The starting design is a 63-residue minibinder that lays its β-sheet against loops of a maltose acetyltransferase domain-containing protein from Aeromonas.

Target sequence: MEKVVRGAEWQKMVAGEPYDAGDPELKAARERCRRLYHTFNTCWQEKPARDALLHELLGGRGHECAINPPFFCDYGANIFVGENFYANVNCTILDVCEVHIGDNSVIGAGSVVTKDVPANVVAAGNPCRVLRAMTAEELEGVIQR

Starting binder: GDKVSVLLFPDDNGNLYIHIVLRKPSGHEYAINYIYDDAKNFTAEDIAEIIADGIRKLEEVAA

Predicted structure:
Amino acid sequence: MEKVVRGAEWQKMVAGEPYDAGDPELKAARERCRRLYHTFNTCWQEKPARDALLHELLGGRGHECAINPPFFCDYGANIFVGENFYANVNCTILDVCEVHIGDNSVIGAGSVVTKDVPANVVAAGNPCRVLRAMTAEELEGVIQR
Amino acid sequence: GDKVSVLLFPDDNGNLYIHIVLRKPSGHEYAINYIYDDAKNFTAEDIAEIIADGIRKLEEVAA
């Protein structure tokens, strides 16, 4: 059987257990991640190609997703963002463990995201934290886009 | 010898992110990741013990 499944070291890593960072699966995943965000960050792309790069990079995303380069992450595959996700410039998501970000949320410039971010918030900082809930007016604007 | 790096991101709300890497002379790396949301009352000694225990766990798997 030739199905690709996540191996033992991947599972240890996302579980917060000690793991072999030199494991071939993990090295290949980090290399893939670096190639994808390097392309995203350094090569101007038309919107469909930029969206395709984000689709390949992230573990999951909503229909609308906007990330302003540069953007950095450990794997990308452990990042799951909801609908209408927005991240401003110079954001890093440390996704050694899974990071889930809810619908409509905004990540402020220069943020380092180390854990889940709820839906419908503005979050920022290093480490990233919720600053406030989005207003009804802001949510109406995001949903109409 | 072995080299250790520690990445540590605390805040005032009890969030604490710790990433530890052990690098062998060969260049091979072993790592462990800790994420806390309840670290408001952690002392410096508590954090030092977490790091020491993490390093010990990495030494065990690297052996």
């Amino acid at each position: 059987m030739e199905k690709v499944v996540r191996g033992a070291e991947w599972q240890k890593m996302v579980a917060g257990e000690p793991y072999d960072a030199g494991d071939p699966e993990l090295k290949a995943a980090r290399e893939r991640c670096r190639r994808l965000y390097h392309t995203f960050n350094t090569c101007w792309q038309e919107k469909p190609a930029r969206d395709a790069l984000l689709h390949e990079l992230l573990g999951g995303r909503g229909h609308e997703c906007a990330i302003n380069p540069p953007f950095f992450c450990d794997y990308g595959a452990n990042i799951f963002v909801g609908e209408n996700f927005y991240a401003n410039v110079n954001c890093t998501i440390l996704d050694v463990c899974e990071v889930h970000i809810g619908d409509n949320s905004v990540i402020g410039a220069g943020s380092v995201v180390t854990k889940d971010v709820p839906a419908n918030v503005v979050a920022a900082g290093n480490p990233c934290r919720v600053l406030r809930a989005m207003t009804a007016e802001e949510l109406e604007g995001v949903i109409q886009r | 010898g072995d080299k250790v790096s520690v990445l540590l991101f605390p805040d005032d709300n009890g969030n604490l992110y710790i990433h530890i890497v052990l690098r062998k002379p060969s260049g091979h790396e072993y790592a462990i990741n800790y994420i806390y949301d309840d670290a408001k009352n952690f002392t410096a000694e508590d954090i030092a013990e977490i790091i020491a225990d993490g390093i010990r766990k990495l030494e065990e798997v690297a052996a």

The binder's third strand pairs with a target loop through backbone hydrogen bonds, from A31 to target Y19 and from E29 to target A21 and G22. Alongside, binder H28 and Y30 meet target D20, while I32 and the helix residues K57, L58 and V61 gather around target P18. Binder F9, Y17, H19, N33 and I35 cover a largely nonpolar surface that includes target L94, V96, C97 and V112. Binder D11 rests on target P127, and N15 hydrogen-bonds to target K115.

All structures and changes in binding described here are computed, and none has been checked by experiment. Each variant is made from, and compared with, the best design so far, called the parent. Mutations always refer to the binder.

Y30Q replaces the third-strand tyrosine that lies against target D20 with glutamine. The variant underperforms the parent in silico and is set aside. No reliable model of its complex emerges, so the new contacts are unknown, but a flexible amide may be a poor substitute for a broad ring beside the paired backbones.

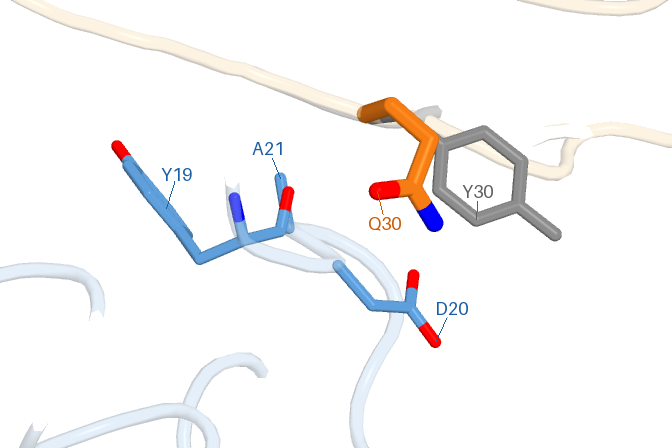
Y30Q near target Y19, D20 and A21, with the old side chain in gray, the new one in orange and target residues in blue. Throughout, dashed lines are the polar contacts of just the one model drawn; a bond that most other predictions lack is treated as absent in the text.

Y30M+A31D exchanges the same tyrosine for methionine and also alters A31, which touches target Y19 and pairs with its backbone. This combination is inferior by the score. Its placement on the target is also uncertain. Losing the ring and pressing a carboxylate against the target loop could both be costly, and their effects cannot be separated here.

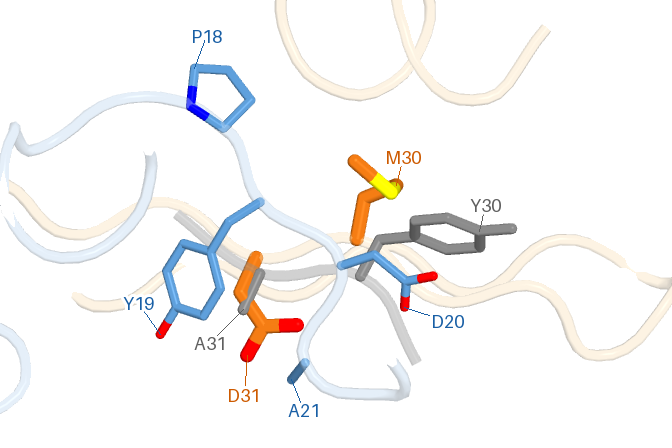
Y30M+A31D beside target P18, Y19, D20 and A21.

V61L lengthens a helix side chain that touches target P18. It outperforms the starting design in silico and becomes the parent. L61 keeps the proline contact and extends to target Y19, while elsewhere binder F9 picks up target N126. The extra carbon probably lets the helix close a small gap above the loop with nonpolar surface.

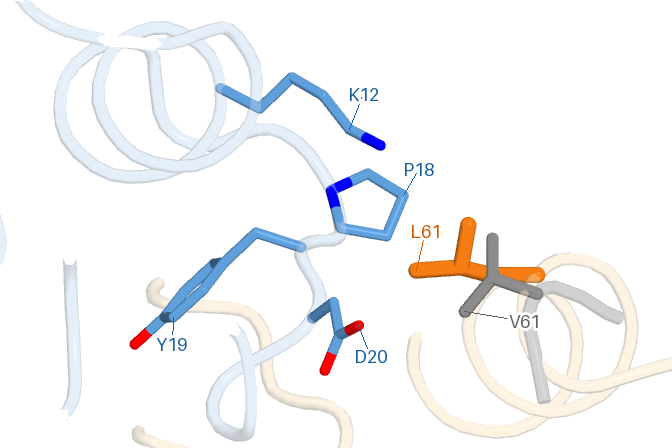
V61L with target K12, P18, Y19 and D20.

E29I puts a branched hydrocarbon in place of the third-strand glutamate whose backbone bonds to target A21 and G22. By the score, the variant is inferior to the parent. The backbone bonds survive and I29 adds a contact with target A21, so the contacts do not explain the decline.

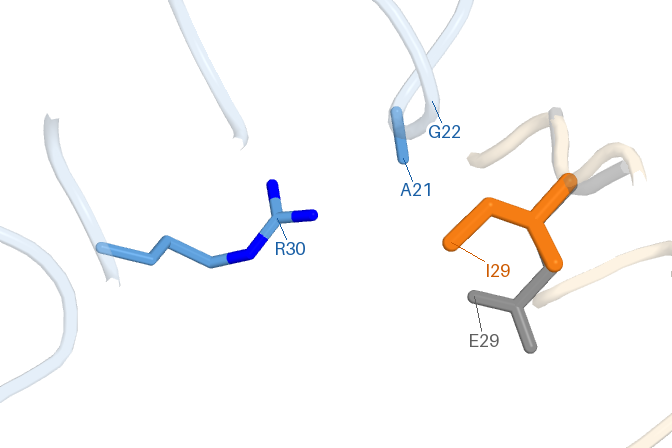
E29I near target A21, G22 and R30.

H19F+A31L changes a second-strand histidine that only grazes target Y19 and V96 in this parent, together with the alanine seated against target Y19. The pair underperforms by a wide margin in silico. The binder can no longer be placed with confidence. Both larger side chains would lie near the same target tyrosine, which makes crowding plausible, although neither mutation can be blamed alone.

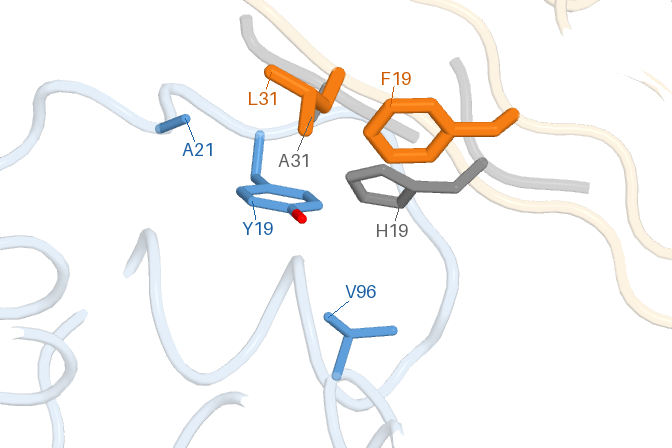
H19F+A31L around target Y19, A21 and V96.

P10A removes a first-strand proline that makes only glancing contact with target P127. The result is superior by the score, and A10 is carried forward. The alanine merely brushes target N126 and P127, too little to account for the gain. Proline lacks a backbone NH and restricts the chain's geometry, so its removal may allow a more regular strand.

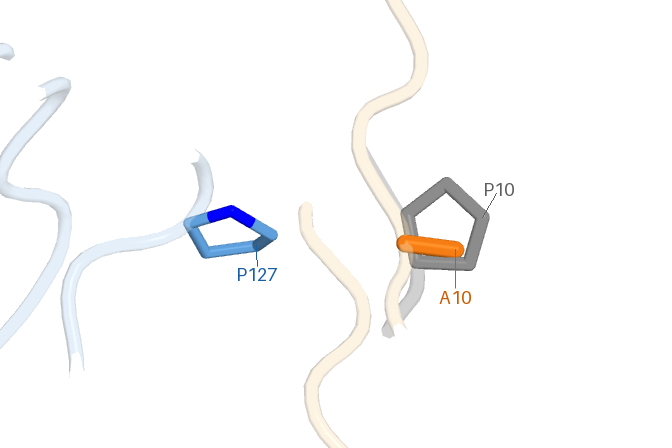
P10A next to target P127.

N15D+Y30M alters the second-strand asparagine that hydrogen-bonds to target K115 and touches P127, along with the tyrosine over target D20. The variant underperforms in silico, leaving the parent unchanged. D15 forms a salt bridge with target K115 and M30 still reaches target D20, but binder H28 loses its packing against target D20 and G22. That loosening lies near position 30 and casts suspicion on the methionine, though this pair alone cannot settle the matter.

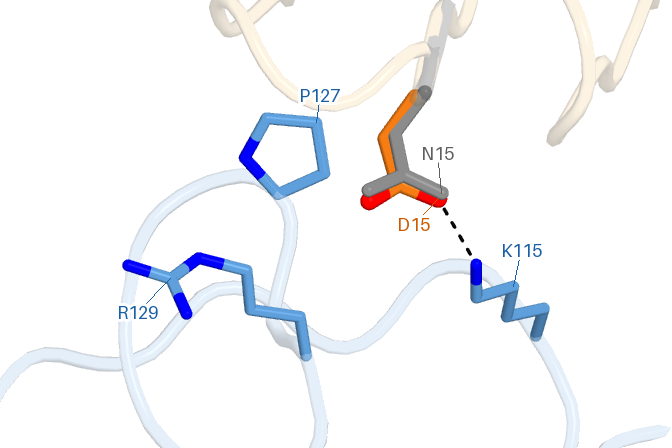
The N15D mutation of this pair, with target K115, P127 and R129.

N33F installs an aromatic ring where a third-strand asparagine rests on target V96. It proves far inferior by the score. F33 touches target M13, G16, V96 and C97, while binder I35 loses its hold on target C97. The ring seems too bulky to fit without disturbing its neighbor, showing that a wider spread of contacts need not mean a better fit.

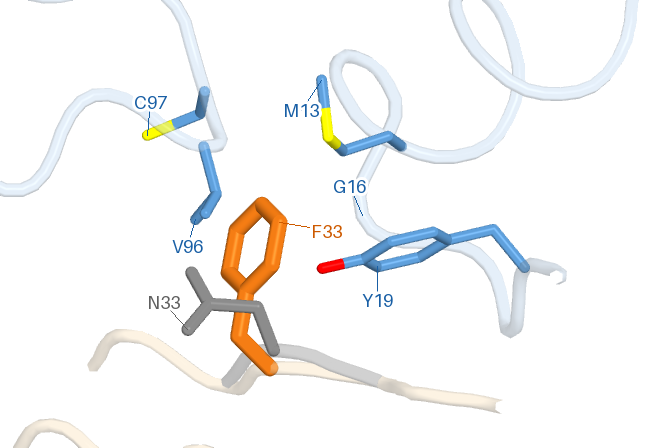
N33F among target M13, G16, Y19, V96 and C97.

F9K+N33L places leucine at that same site by target V96, and lysine at the first-strand phenylalanine that spans target L94, V112, N126 and P127. The variant performs about level with the parent in silico and is not retained. K9 gives up target L94 and V112, keeps the other contacts and hydrogen-bonds to target N126. L33 touches target V96 and C97, and binder H19 gains a hydrogen bond to target Y19. Both mutations may be tolerated, or one may offset the other.

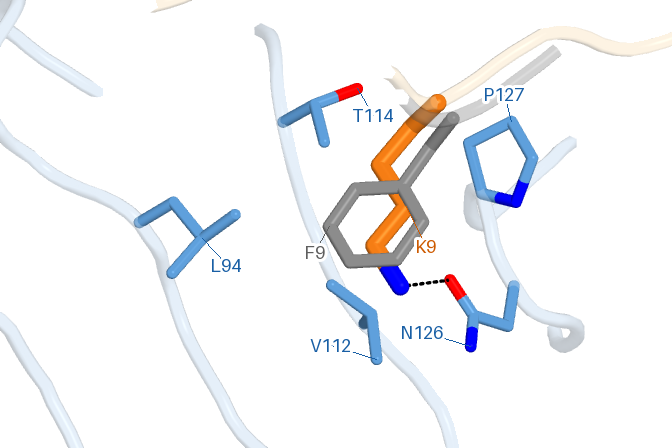
The F9K mutation of this pair, with target L94, V112, T114, N126 and P127.

Y30N substitutes a short amide for the ring lying on target D20. In silico it underperforms the parent severely. N30 hardly reaches target Y19 and D20, and target G22 loses both its contact with binder H28 and its backbone bond to E29. The side chain at position 30 thus appears to help hold the neighboring stretch of strand against the loop.

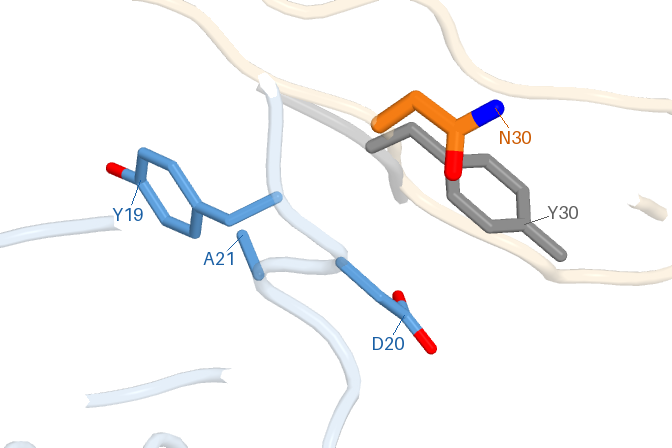
Y30N beside target Y19, D20 and A21.

Y30F removes only the hydroxyl from the tyrosine at target D20. The two designs are comparable by the score, and the parent keeps Y30. F30 lies against the aspartate as tyrosine does. Set beside the glutamine, asparagine and methionine variants, this suggests that the aromatic ring is the useful feature and that the hydroxyl adds little.

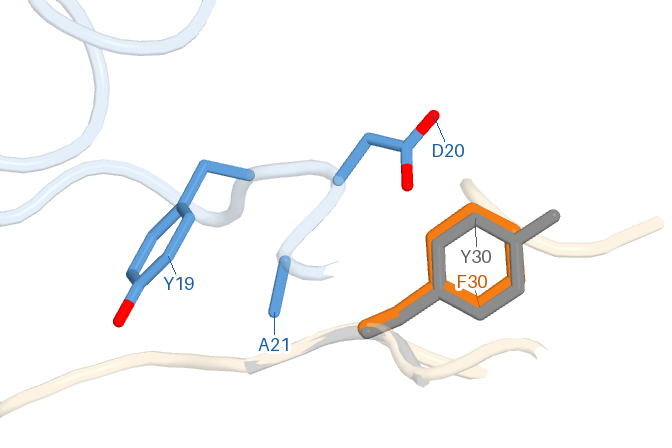
Y30F beside target Y19, D20 and A21.

F9L+L58V shrinks both the phenylalanine that reaches across target L94, V112, N126 and P127 and a helix leucine that touches target P18. The variant outperforms the parent in silico, and both mutations are kept. L9 retains only target P127, and V58 has no persistent contact with the target. These reduced contacts do not explain the improvement. Better packing within the binder is possible, but neither mutation can be credited separately.

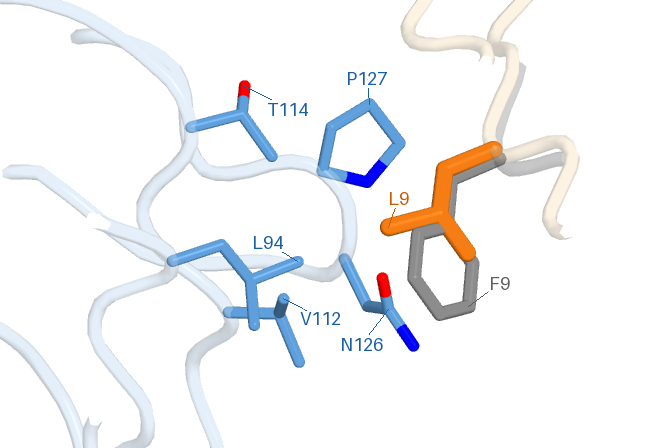
The F9L mutation of this pair, with target L94, V112, T114, N126 and P127.

D11N turns the first-strand aspartate resting on target P127 into its neutral amide. Superior by the score, this design takes over as parent. N11 stays against the proline and hydrogen-bonds to its backbone. In the adjoining binder loop, D12 gains a salt bridge with target R129 and N13 settles against the same arginine. Asparagine can donate a hydrogen bond to a backbone carbonyl, which charged aspartate cannot, and this anchor probably positions the loop.

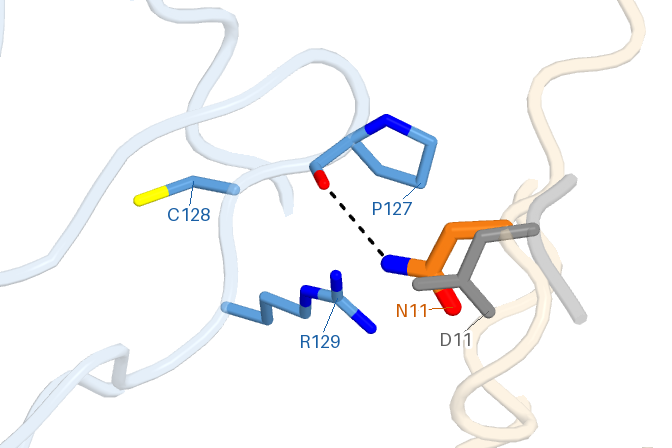
D11N with target P127, C128 and R129.

N15R brings a long, positive side chain to a position where asparagine now only skims target K115, P127, C128 and R129. The variant underperforms in silico. R15 lies against target K115 and P127 and hydrogen-bonds to the backbones of target D116 and C128, while binder I35 also reaches target K115. These additions may be outweighed by the cost of confining a flexible cation near the target's lysine and arginine.

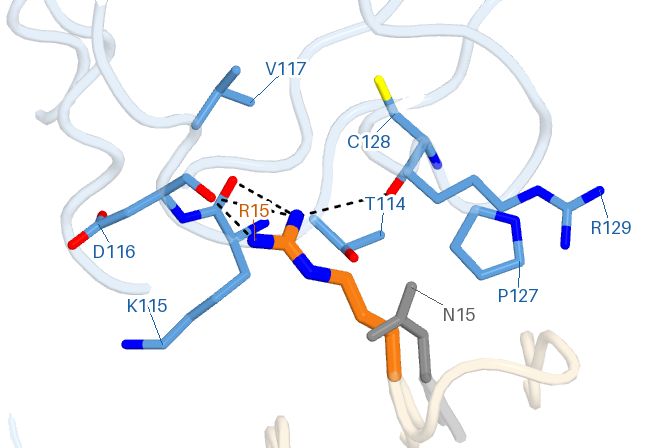
R15, from N15R, among target residues including K115, D116, P127, C128 and R129.

N15D gives that same lightly engaged position, between target K115 and R129, a negative charge. It outperforms the parent in silico and is carried forward. D15 makes a salt bridge with target K115 and rests on target P127. Charge complementarity would account for the opposite results with aspartate and arginine. It also suggests that methionine was the liability in N15D+Y30M, although the parent has changed since then.

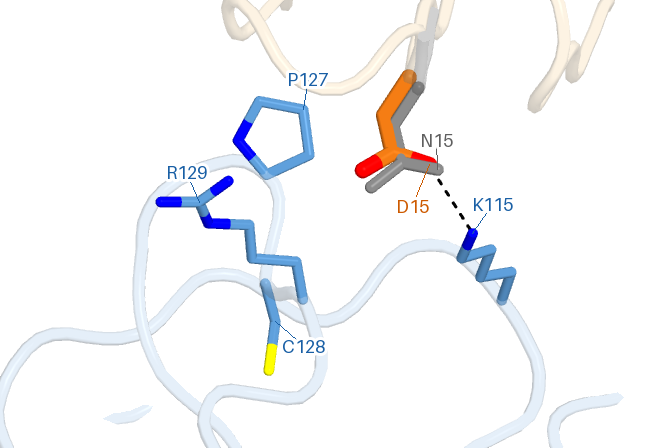
N15D with target K115, P127, C128 and R129.

I35K replaces the third-strand isoleucine that touches target C97 with lysine. By the score there is little to choose between the designs, and I35 stays. K35 trades the cysteine contact for a hydrogen bond to the backbone of target T114, apparently an exchange of roughly equal value.

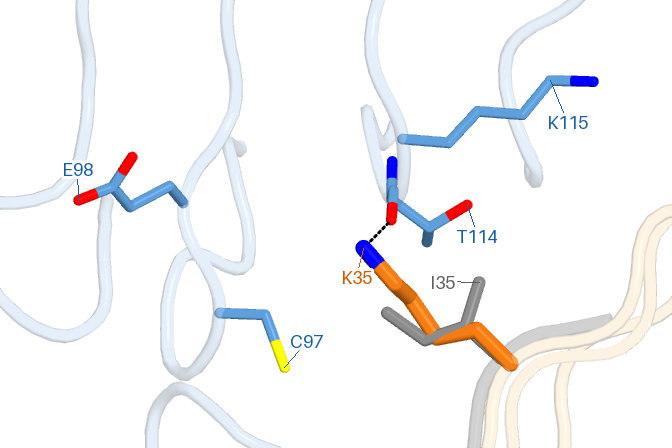
I35K near target C97, E98, T114 and K115.

L7N+A31Q introduces amides at a first-strand leucine that just reaches target L94 and at the alanine paired with target Y19. The variant is inferior by a large margin in the score. N7 makes no lasting target contact. Q31 keeps the backbone pairing, adds a hydrogen bond to target Y19 and touches target A21. Binder N33 also bonds to target Y19, but H19 comes away from target V96. Every variant that enlarges A31 fares poorly, which hints at limited room, though each carries another mutation that could be responsible.

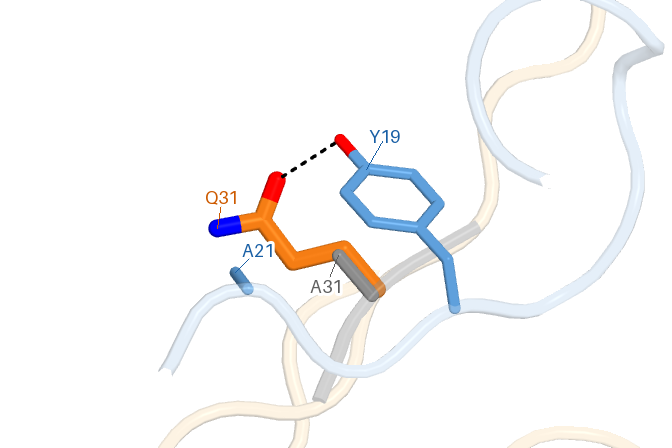
The A31Q mutation of this pair, with target Y19 and A21.

L7F+I32Y places rings at the leucine on the fringe of target L94 and at the third-strand isoleucine that lies on target E17 and P18. The combination underperforms in silico and is dropped. F7 still only brushes target L94, Y32 extends its contacts to target G16, and binder H19 again loses target V96. The added bulk may shift the sheet on the target, but which ring would do so is unresolved.

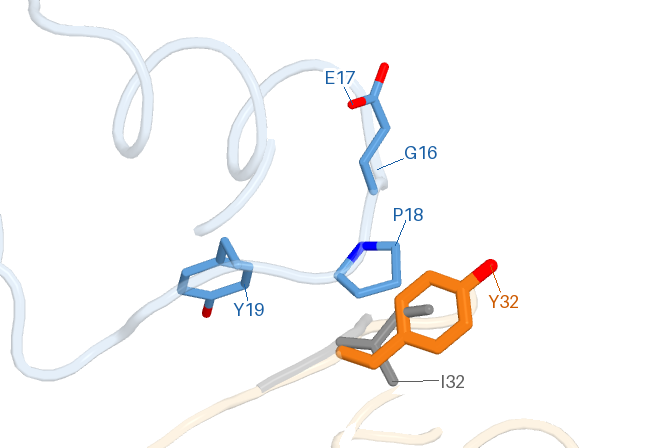
The I32Y mutation of this pair, with target G16, E17, P18 and Y19.

The best design overall is F9L+P10A+D11N+N15D+L58V+V61L. It far outperforms the starting design in silico, and its interface is predicted with confidence.

Its sequence: GDKVSVLLLANDNGDLYIHIVLRKPSGHEYAINYIYDDAKNFTAEDIAEIIADGIRKVEELAA

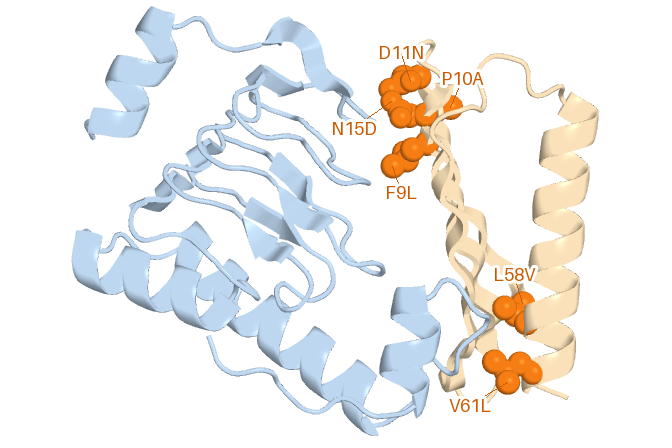
The whole final complex, with the target in pale blue, the binder in pale orange and side chains that differ from the start as orange spheres.

Against this target, the predictions favor a binder strand that pairs with the backbone of target Y19, A21 and G22 through positions 29 and 31. They favor an aromatic ring at binder position 30, either tyrosine or phenylalanine, lying on target D20 alongside H28. Glutamate is preferred to isoleucine at 29, and alanine is the safest choice at 31, although its alternatives appear only in double mutants. Binder I32 and K57 cover target P18, and leucine at 61 reaches both that proline and target Y19.

Across the middle, binder Y17, H19, N33 and I35 carry the contacts with target L94, V96, C97 and T114, and lysine is tolerated at 35. Near target P127, K115 and R129, predicted binding benefits from alanine over proline at 10, a hydrogen-bond donor at 11 and an acid at 15, with D12 pairing with the arginine. The smaller L9 and V58 are favored as a pair.

The predictions disfavor amides at binder position 30, phenylalanine at 33, arginine at 15 and probably added bulk at 31. They also caution against counting new contacts as gains, especially when those contacts come at the expense of the ones made by binder H19 or I35.